# Refining a nanobody against a Methylopila RelE/StbE toxin

The target is a RelE/StbE family addiction module toxin from Methylopila.

Target sequence: MIVRYTARARDHLRAIGDHIGQDDPIAAGRVLDRIGQAVSRLEAFPLSGRRGRRRGSYELLVPRLPYIVVYRMREDYVDILGVFHAARHPSTRTKP

Starting nanobody, numbered sequentially along the chain: QVQLQESGGGLVQAGGSLRLSCAASGGTVSTFNVGWFRQAPGKEREFVAASLVRIGISYYADSVRGRFTISRDNAKNTVYLEMNSLKPEDTAVYYCAAKGDPRSYDFGEGRIDFWGQGTQVTVSS

Co-folded model of the target and the binder:
């Protein structure tokens, strides 16, 4: 399957890169590298994520990083809908 | 063999603008992750910006964010660095850097596959 990034997902990734890159732009590239490698596995294994909150969506935990990739499948495509920090994603929040 | 050639450097007054070019030969820029580094006299080479081809985003060092823009022209097989609101602190030799694997986003210096020879940018007060 072919991976596509939505404009929202690109904005999320840019924000992640900018946030980390304030202190260490090389580290920002490495985090984006790990996220991108996890997403690339969806080309062959699109069902490796868990079912998401919205119908038809899926969530992929990025190994060893606190990021969740939210995606859906469309015909021959895997559409990346967003990338979220695990502490700020509703499925990982704890009660106040 | 992939070769990168920077151009567009020069002398400019503070507050001015320049556009650097990185022309590739022996390879296709649309399949590379491309970045810019710079080195001021007596300092270590530092990351400036990168364009990540598969994701379709760019990211920047904090010192240049909002002032510099990396872009591509695949028809000319060229990557640009548009530099605005230049400061004397931006004075450096600027190097184009490329990674041949579009799935690799790690711009640590040992991970760079191709380097250009550099172009001098001098910003006077």
């Amino acid at each position: 399957m072919i991976v596509r990034y939505t404009a929202r997902a690109r904005d999320h990734l840019r924000a992640i890169g900018d946030h980390i890159g304030q202190d260490d732009p090389i580290a920002a590239g490495r985090v984006l590298d790990r996220i991108g490698q996890a997403v690339s596995r969806l080309e062959a294994f699109p069902l490796s994520g868990r079912r998401g909150r919205r119908r038809g969506s899926y969530e992929l935990l990025v190994p060893r990083l606190p990021y969740i990739v939210v995606y859906r499948m469309r015909e021959d495509y895997v559409d990346i809908l967003g990338v979220f920090h695990a502490a700020r994603h509703p499925s990982t929040r704890t009660k106040p | 063999q992939v070769q990168l050639q920077e151009s567009g450097g020069g002398l400019v007054q503070a507050g001015g603008s320049l556009r650097l070019s990185c022309a590739a030969s022996g390879g296709t820029v649309s399949t590379f992750n491309v970045g810019w580094f710079r080195q001021a006299p007596g300092k270590e080479r530092e990351f400036v910006a990168a364009s990540l081809v598969r994701i379709g985003i760019s990211y920047y060092a904090d010192s240049v964010r909002g002032r510099f823009t990396i872009s591509r022209d695949n028809a000319k097989n060229t990557v640009y660095l548009e530099m605005n609101s230049l400061k004397p602190e931006d004075t450096a030799v600027y190097y184009c850097a490329a990674k041949g694997d579009p799935r690799s986003y790690d711009f640590g210096e040992g991970r760079i596959d191709f380097w250009g020879q550099g172009t001098q940018v001098t910003v006077s007060s």

Every structure and binding change here comes from computer prediction rather than laboratory measurement.

## Gly108Ser

What happens when serine replaces Gly108, a CDR3 residue that only grazes the target's Ile26 and Arg30?

The replacement is predicted to boost binding, and this variant becomes the current lead. Ser108 forms a hydrogen bond with the target's Arg30, probably because its small hydroxyl group offers a partner that glycine lacks.

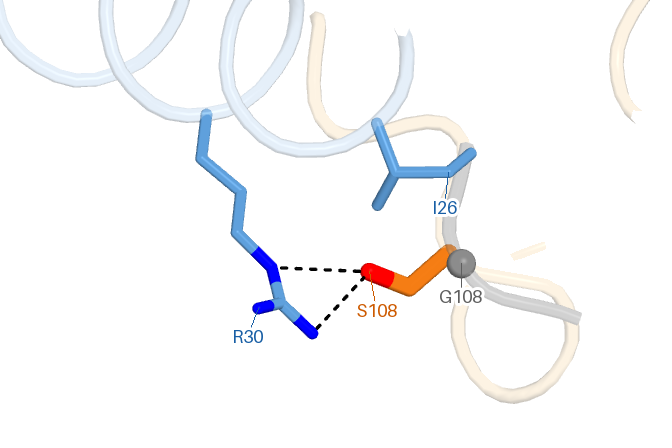
Gly108Ser beside the target's Ile26 and Arg30, with the old side chain in gray, the new one in orange and target residues in blue. Here and below, any dashes link polar atoms that lie close in one sampled model; the text counts only contacts that most of the models share.

## Ile57Gln

In CDR2, Ile57 rests against the target's Arg10, Leu13 and Arg14. How does glutamine fare there?

The variant is predicted to bind far worse and is dropped. Its modelled placement is too uncertain to read contacts from. Plausibly, a polar amide is a poor cover for the target's leucine and the hydrocarbon stems of its arginines.

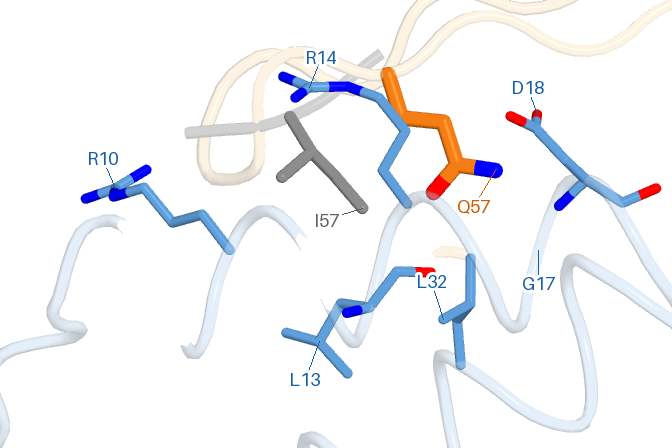
Ile57Gln with the target's Arg10, Leu13, Arg14, Gly17, Asp18 and Leu32.

## Tyr105Asn

Tyr105 in CDR3 lies against the target's Leu32 and Asp33, hydrogen bonding to Asp33 through its backbone. What does asparagine do in its place?

Binding is predicted to improve, so Asn105 joins the current lead. It keeps the backbone bond and the Asp33 contact, while the binder's Leu52 and Ile57 now reach the target's Leu32. Binder residues Ile55 and Tyr59 lose touch with the target's Leu13 and Ala28, respectively. Removing the ring may let CDR2 settle around Leu32.

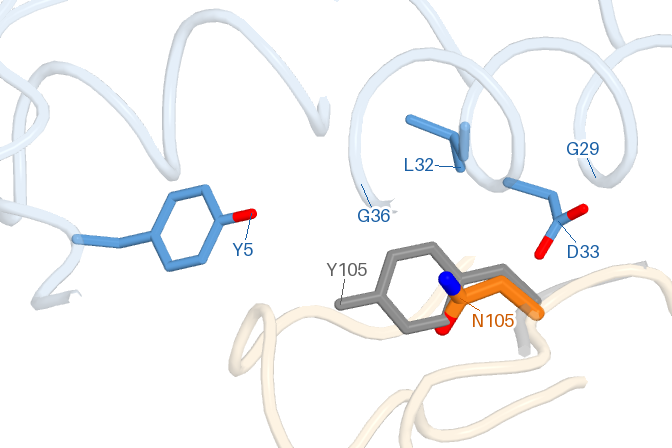
Tyr105Asn with the target's Tyr5, Gly29, Leu32, Asp33 and Gly36.

## Ser104Arg

Ser104 in CDR3 just brushes the target's Asp33 and Gln37. Does arginine make a difference?

Predicted binding is essentially unchanged, and the current lead stays. Arg104 forms a salt bridge with Asp33 and leans on Gln37, while the binder's Asn105 gains contact with the target's Leu32. However, the binder's Arg103 loses its backbone hydrogen bond to Gln37, so gains and losses may cancel.

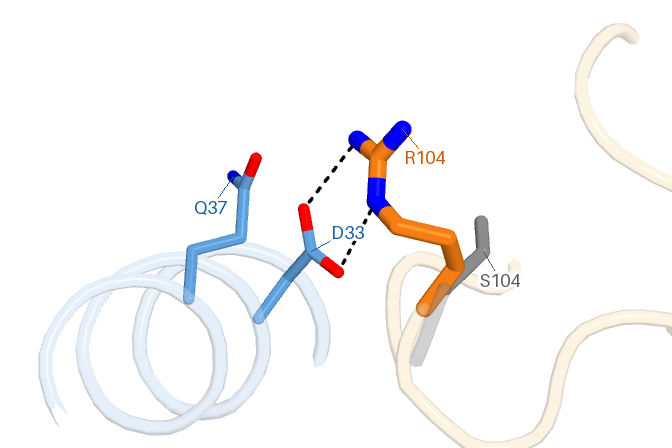
Ser104Arg beside the target's Asp33 and Gln37.

## Ser58Glu

What about glutamate at Ser58, a CDR2 residue in faint contact with the target's Arg14?

This variant is predicted to bind about as well as the current lead and is not kept. Glu58 makes no consistent target contact, which suggests that its charge is poorly placed to pair with Arg14.

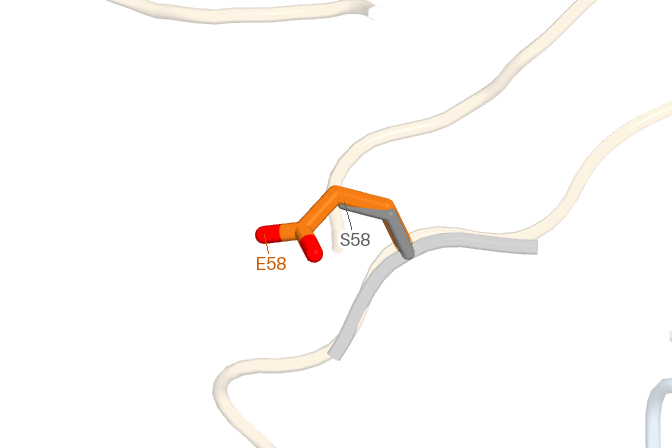
Ser58Glu, with no target residue near enough to be drawn.

## Lys99Leu + Ser104Lys

In CDR3, Lys99 has no stable target contact, and Ser104 skims the target's Asp33 and Gln37. What comes of changing them to leucine and lysine together?

The pair is predicted to boost binding, and both enter the current lead. Leu99 still makes no lasting contact and Lys104 only skims the same residues, although the binder's framework Phe37 now meets the target's Ile26. The contacts do not clearly explain the gain, and neither replacement can be credited alone.

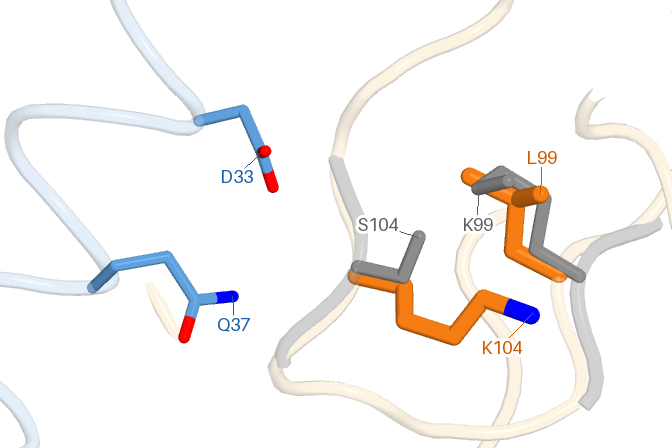
Ser104Lys and Lys99Leu, shown with the target's Asp33 and Gln37.

## Asn105Arg

In the current lead, Asn105 sits against the target's Asp33 and hydrogen bonds to it through both backbone and side chain. How does arginine compare?

It is predicted to diminish binding sharply, so asparagine stays. Arg105 keeps the backbone bond, forms a salt bridge with Asp33 and reaches the target's Gly36. But the binder's Phe37 leaves the target's Ile26, and its Arg103 loses the backbone bond to the target's Gln37. Fitting in the long side chain probably costs more than the charge pair returns.

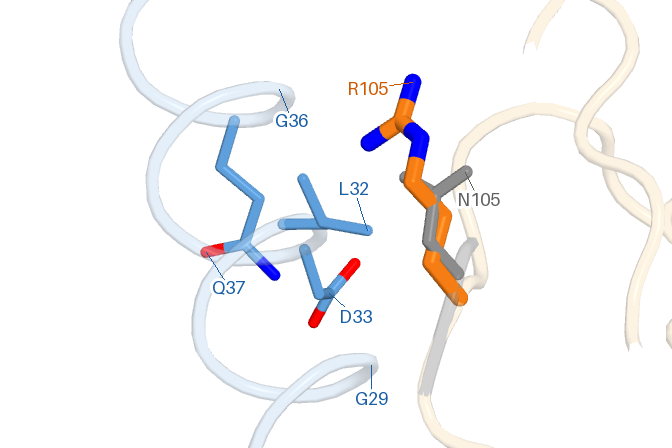
Asn105Arg with the target's Gly29, Leu32, Asp33, Gly36 and Gln37.

## Asp106Gln

Asp106 in CDR3 touches the target's Arg30 and Asp33, putting two negative charges close together. What does neutral glutamine do here?

The variant is predicted to bind much worse and is set aside. Gln106 touches the same residues, but the binder's Phe37 and Phe47 both lose the target's Ile26. Aspartate's attraction to Arg30 may outweigh its repulsion from Asp33.

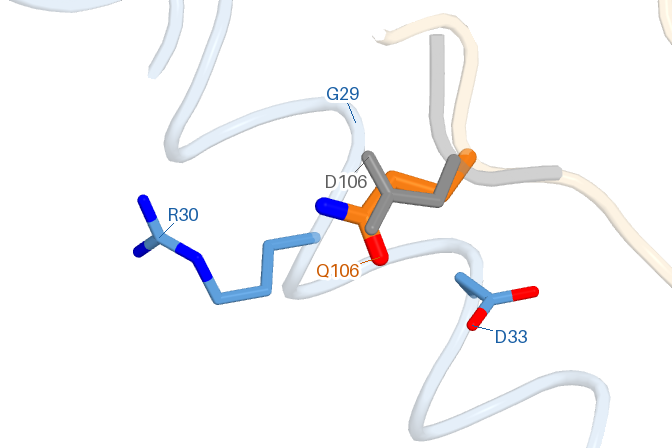
Asp106Gln with the target's Gly29, Arg30 and Asp33.

## Ile57Phe

The binder's Ile57 now nestles among the target's Arg10, Leu13, Arg14 and Leu32. How does phenylalanine suit that spot?

Predicted binding falls steeply, and isoleucine remains. Phe57 keeps Arg14 and Leu32 but trades Arg10 and Leu13 for the target's Gly17 and Asp18. Nearby binder residues find new contacts, while its Arg54 loses a salt bridge with the target's Glu43. Together with the glutamine result, this suggests that the site needs isoleucine's shape as well as its hydrophobicity.

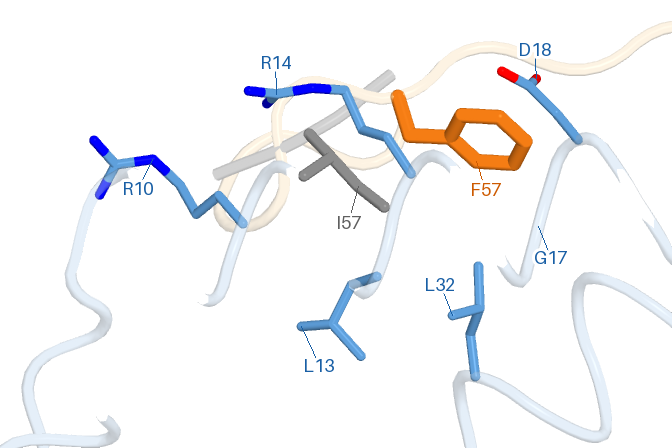
Ile57Phe with the target's Arg10, Leu13, Arg14, Gly17, Asp18 and Leu32.

## Asn105Tyr

With Leu99 and Lys104 now in the binder, what happens if Asn105, hydrogen bonded to the target's Asp33, returns to tyrosine?

The reversal is predicted to diminish binding greatly and is discarded. Tyr105 spreads over the target's Leu32, Asp33 and Gly36 and retains the backbone bond, but the side-chain bond is gone. As with arginine, broader contact seems a poor substitute for asparagine's compact fit.

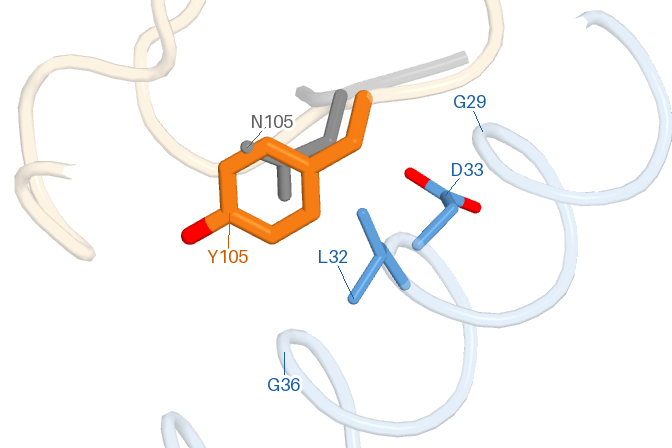
Asn105Tyr with the target's Gly29, Leu32, Asp33 and Gly36.

## Arg54Ser

Arg54 in CDR2 forms a salt bridge with the target's Glu43. What is the effect of serine here?

Far worse binding is predicted, so Arg54 is retained. Ser54 manages only a glancing contact with the target's Tyr5. Short and uncharged, it cannot replace the salt bridge, which is the likely cause.

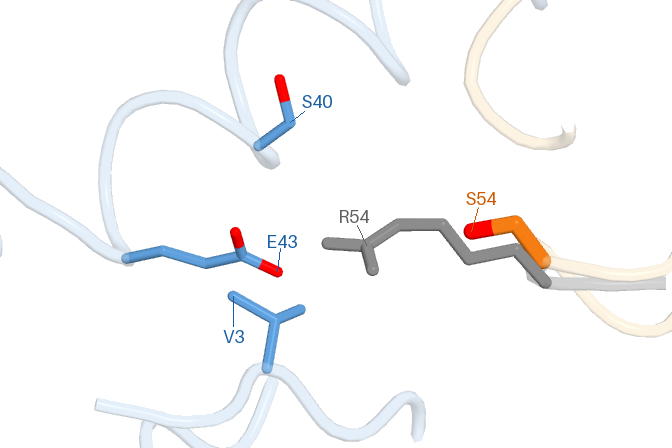
Arg54Ser with the target's Val3, Ser40 and Glu43.

## Ser108Trp

The binder's Ser108 now touches the target's Ile26 and Arg30 only lightly. What does tryptophan do there?

This variant is predicted to bind much worse, leaving the current lead in place. Trp108 merely grazes Arg30, and the whole nanobody shifts. Its Arg54 abandons the target's Glu43 for Asp33, Gly36 and Gln37, and its Phe47 loses Ile26. The large ring probably does not fit the original arrangement.

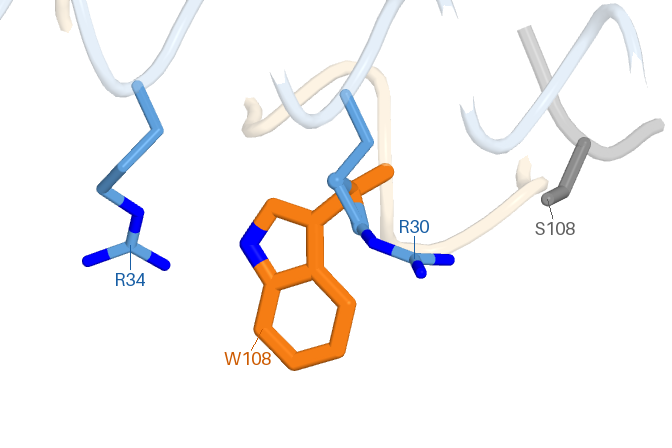
Ser108Trp near the target's Arg30 and Arg34, with the old binder overlaid on the new pose.

## Asp106Val

How does valine perform in place of the binder's Asp106, which lies against the target's Arg30 and Asp33?

A large drop in binding is predicted, and aspartate stays. Val106 preserves both contacts, yet the binder's Phe37 and Phe47 again come away from the target's Ile26. Polar and hydrophobic neutral replacements show the same pattern, suggesting that the negative charge helps position the binder.

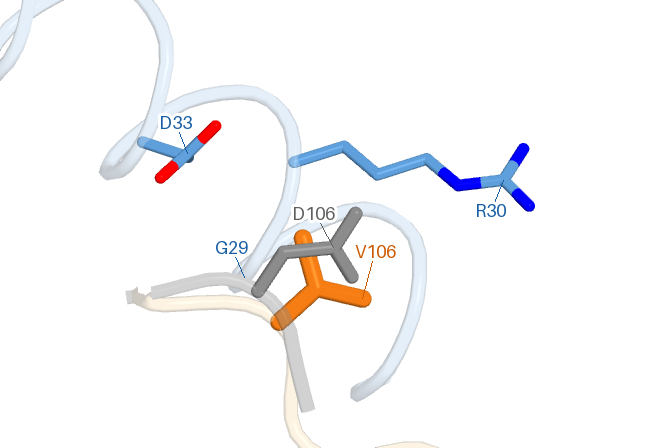
Asp106Val with the target's Gly29, Arg30 and Asp33.

## Gly56Pro + Phe107Tyr

Gly56 in CDR2 brushes the target's Arg10 and Arg14, and Phe107 in CDR3 brushes its Ile26. What follows when they become proline and tyrosine?

Together they are predicted to diminish binding severely, and neither is kept. The nanobody moves, bringing Pro56 onto the target's Tyr5 and Tyr107 onto its Arg30 and Asp33. The binder's Arg54, Phe47 and Ile55 lose the target's Glu43, Ile26 and Tyr5, respectively. A stiffer loop or the added hydroxyl could be responsible, but this variant cannot separate them.

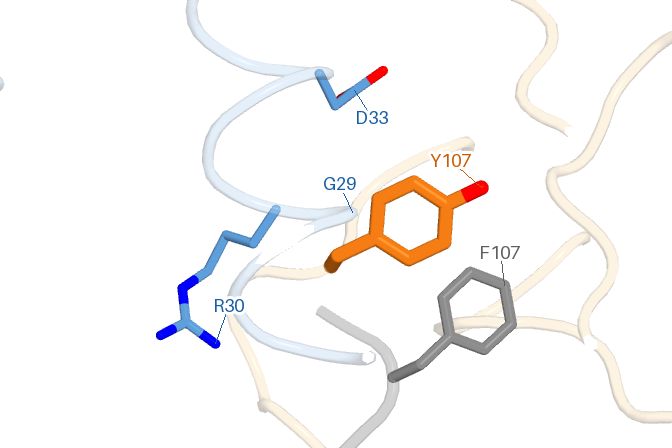
Phe107Tyr near the target's Gly29, Arg30 and Asp33, with the old binder overlaid on the new pose.

## Asn105His

Can histidine stand in for the binder's Asn105, whose backbone and side chain both bond to the target's Asp33?

The variant is predicted to bind worse, though by less than with arginine or tyrosine, and is not adopted. His105 keeps only the backbone bond and contacts the target's Leu32, which the binder's Leu52 no longer reaches. Even this smaller ring may crowd CDR2.

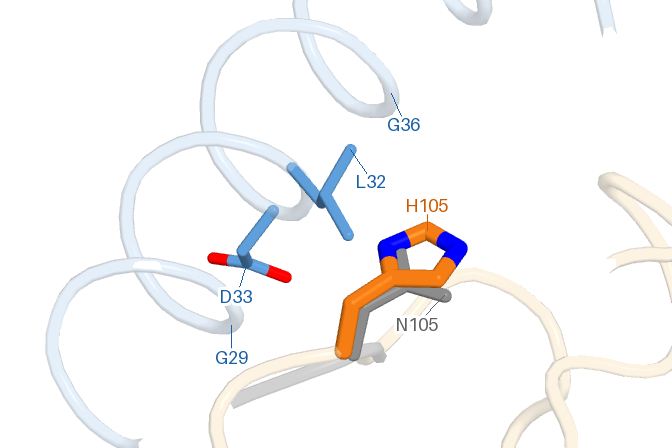
Asn105His with the target's Gly29, Leu32, Asp33 and Gly36.

## Ile55Asn

Ile55 in CDR2 leans on the target's Tyr5. How does asparagine fare against that ring?

It is predicted to bind far worse, so isoleucine stays. Asn55 touches the target's Tyr5 and Leu13, but an amide probably suits these largely nonpolar surfaces poorly. The binder's Arg103 also loses its links to the target's Gln37 and Glu43, and its Phe37 leaves Ile26.

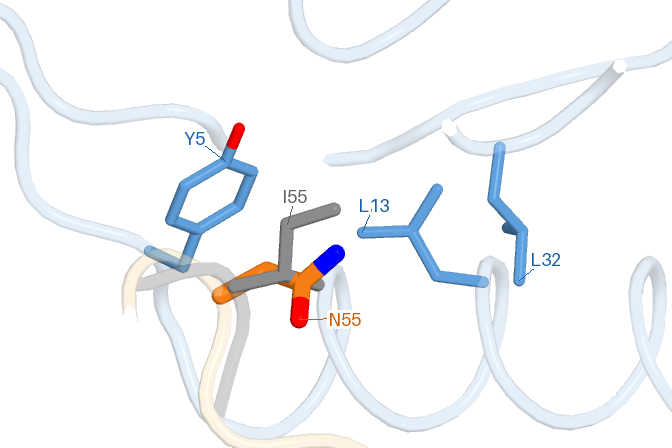
Ile55Asn with the target's Tyr5, Leu13 and Leu32.

## The best design and what the target wants

The best design carries Lys99Leu + Ser104Lys + Tyr105Asn + Gly108Ser. It is predicted to bind far better than the starting nanobody, with a confidently modelled interface.

Its sequence: QVQLQESGGGLVQAGGSLRLSCAASGGTVSTFNVGWFRQAPGKEREFVAASLVRIGISYYADSVRGRFTISRDNAKNTVYLEMNSLKPEDTAVYYCAALGDPRKNDFSEGRIDFWGQGTQVTVSS

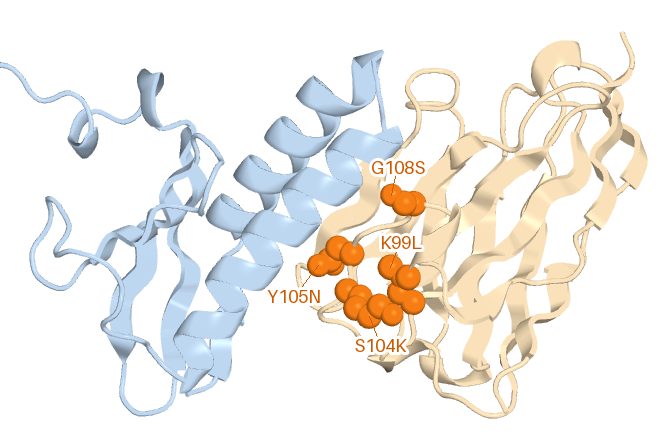
The final complex, with the target in pale blue, the binder in pale orange and the side chains that differ from the start as orange spheres.

The predictions favor hydrophobic cover for the target's Tyr5, Leu13 and Leu32, supplied by the binder's Ile55, Ile57, Leu52 and Tyr59. Framework residues Phe37 and Phe47 do the same for the target's Ile26, and many variants with weaker predicted binding lose one or both of those contacts.

Among polar contacts, they favor a long positive side chain at binder position 54 for the target's Glu43, compact asparagine at 105 for its Asp33, aspartate at 106 beside its Arg30, and small serine at 108. The binder's Arg103 also links to the target's Gln37 and Glu43, and its Arg65 pairs with Asp18, though neither was varied.

In the binder, the predictions argue against polar amides at 55 and 57, phenylalanine at 57, bulk at 105 and 108, and removing the charge at 54 or 106. An extra salt bridge to the target's Asp33 brings no predicted gain in variants that give up other contacts along with it.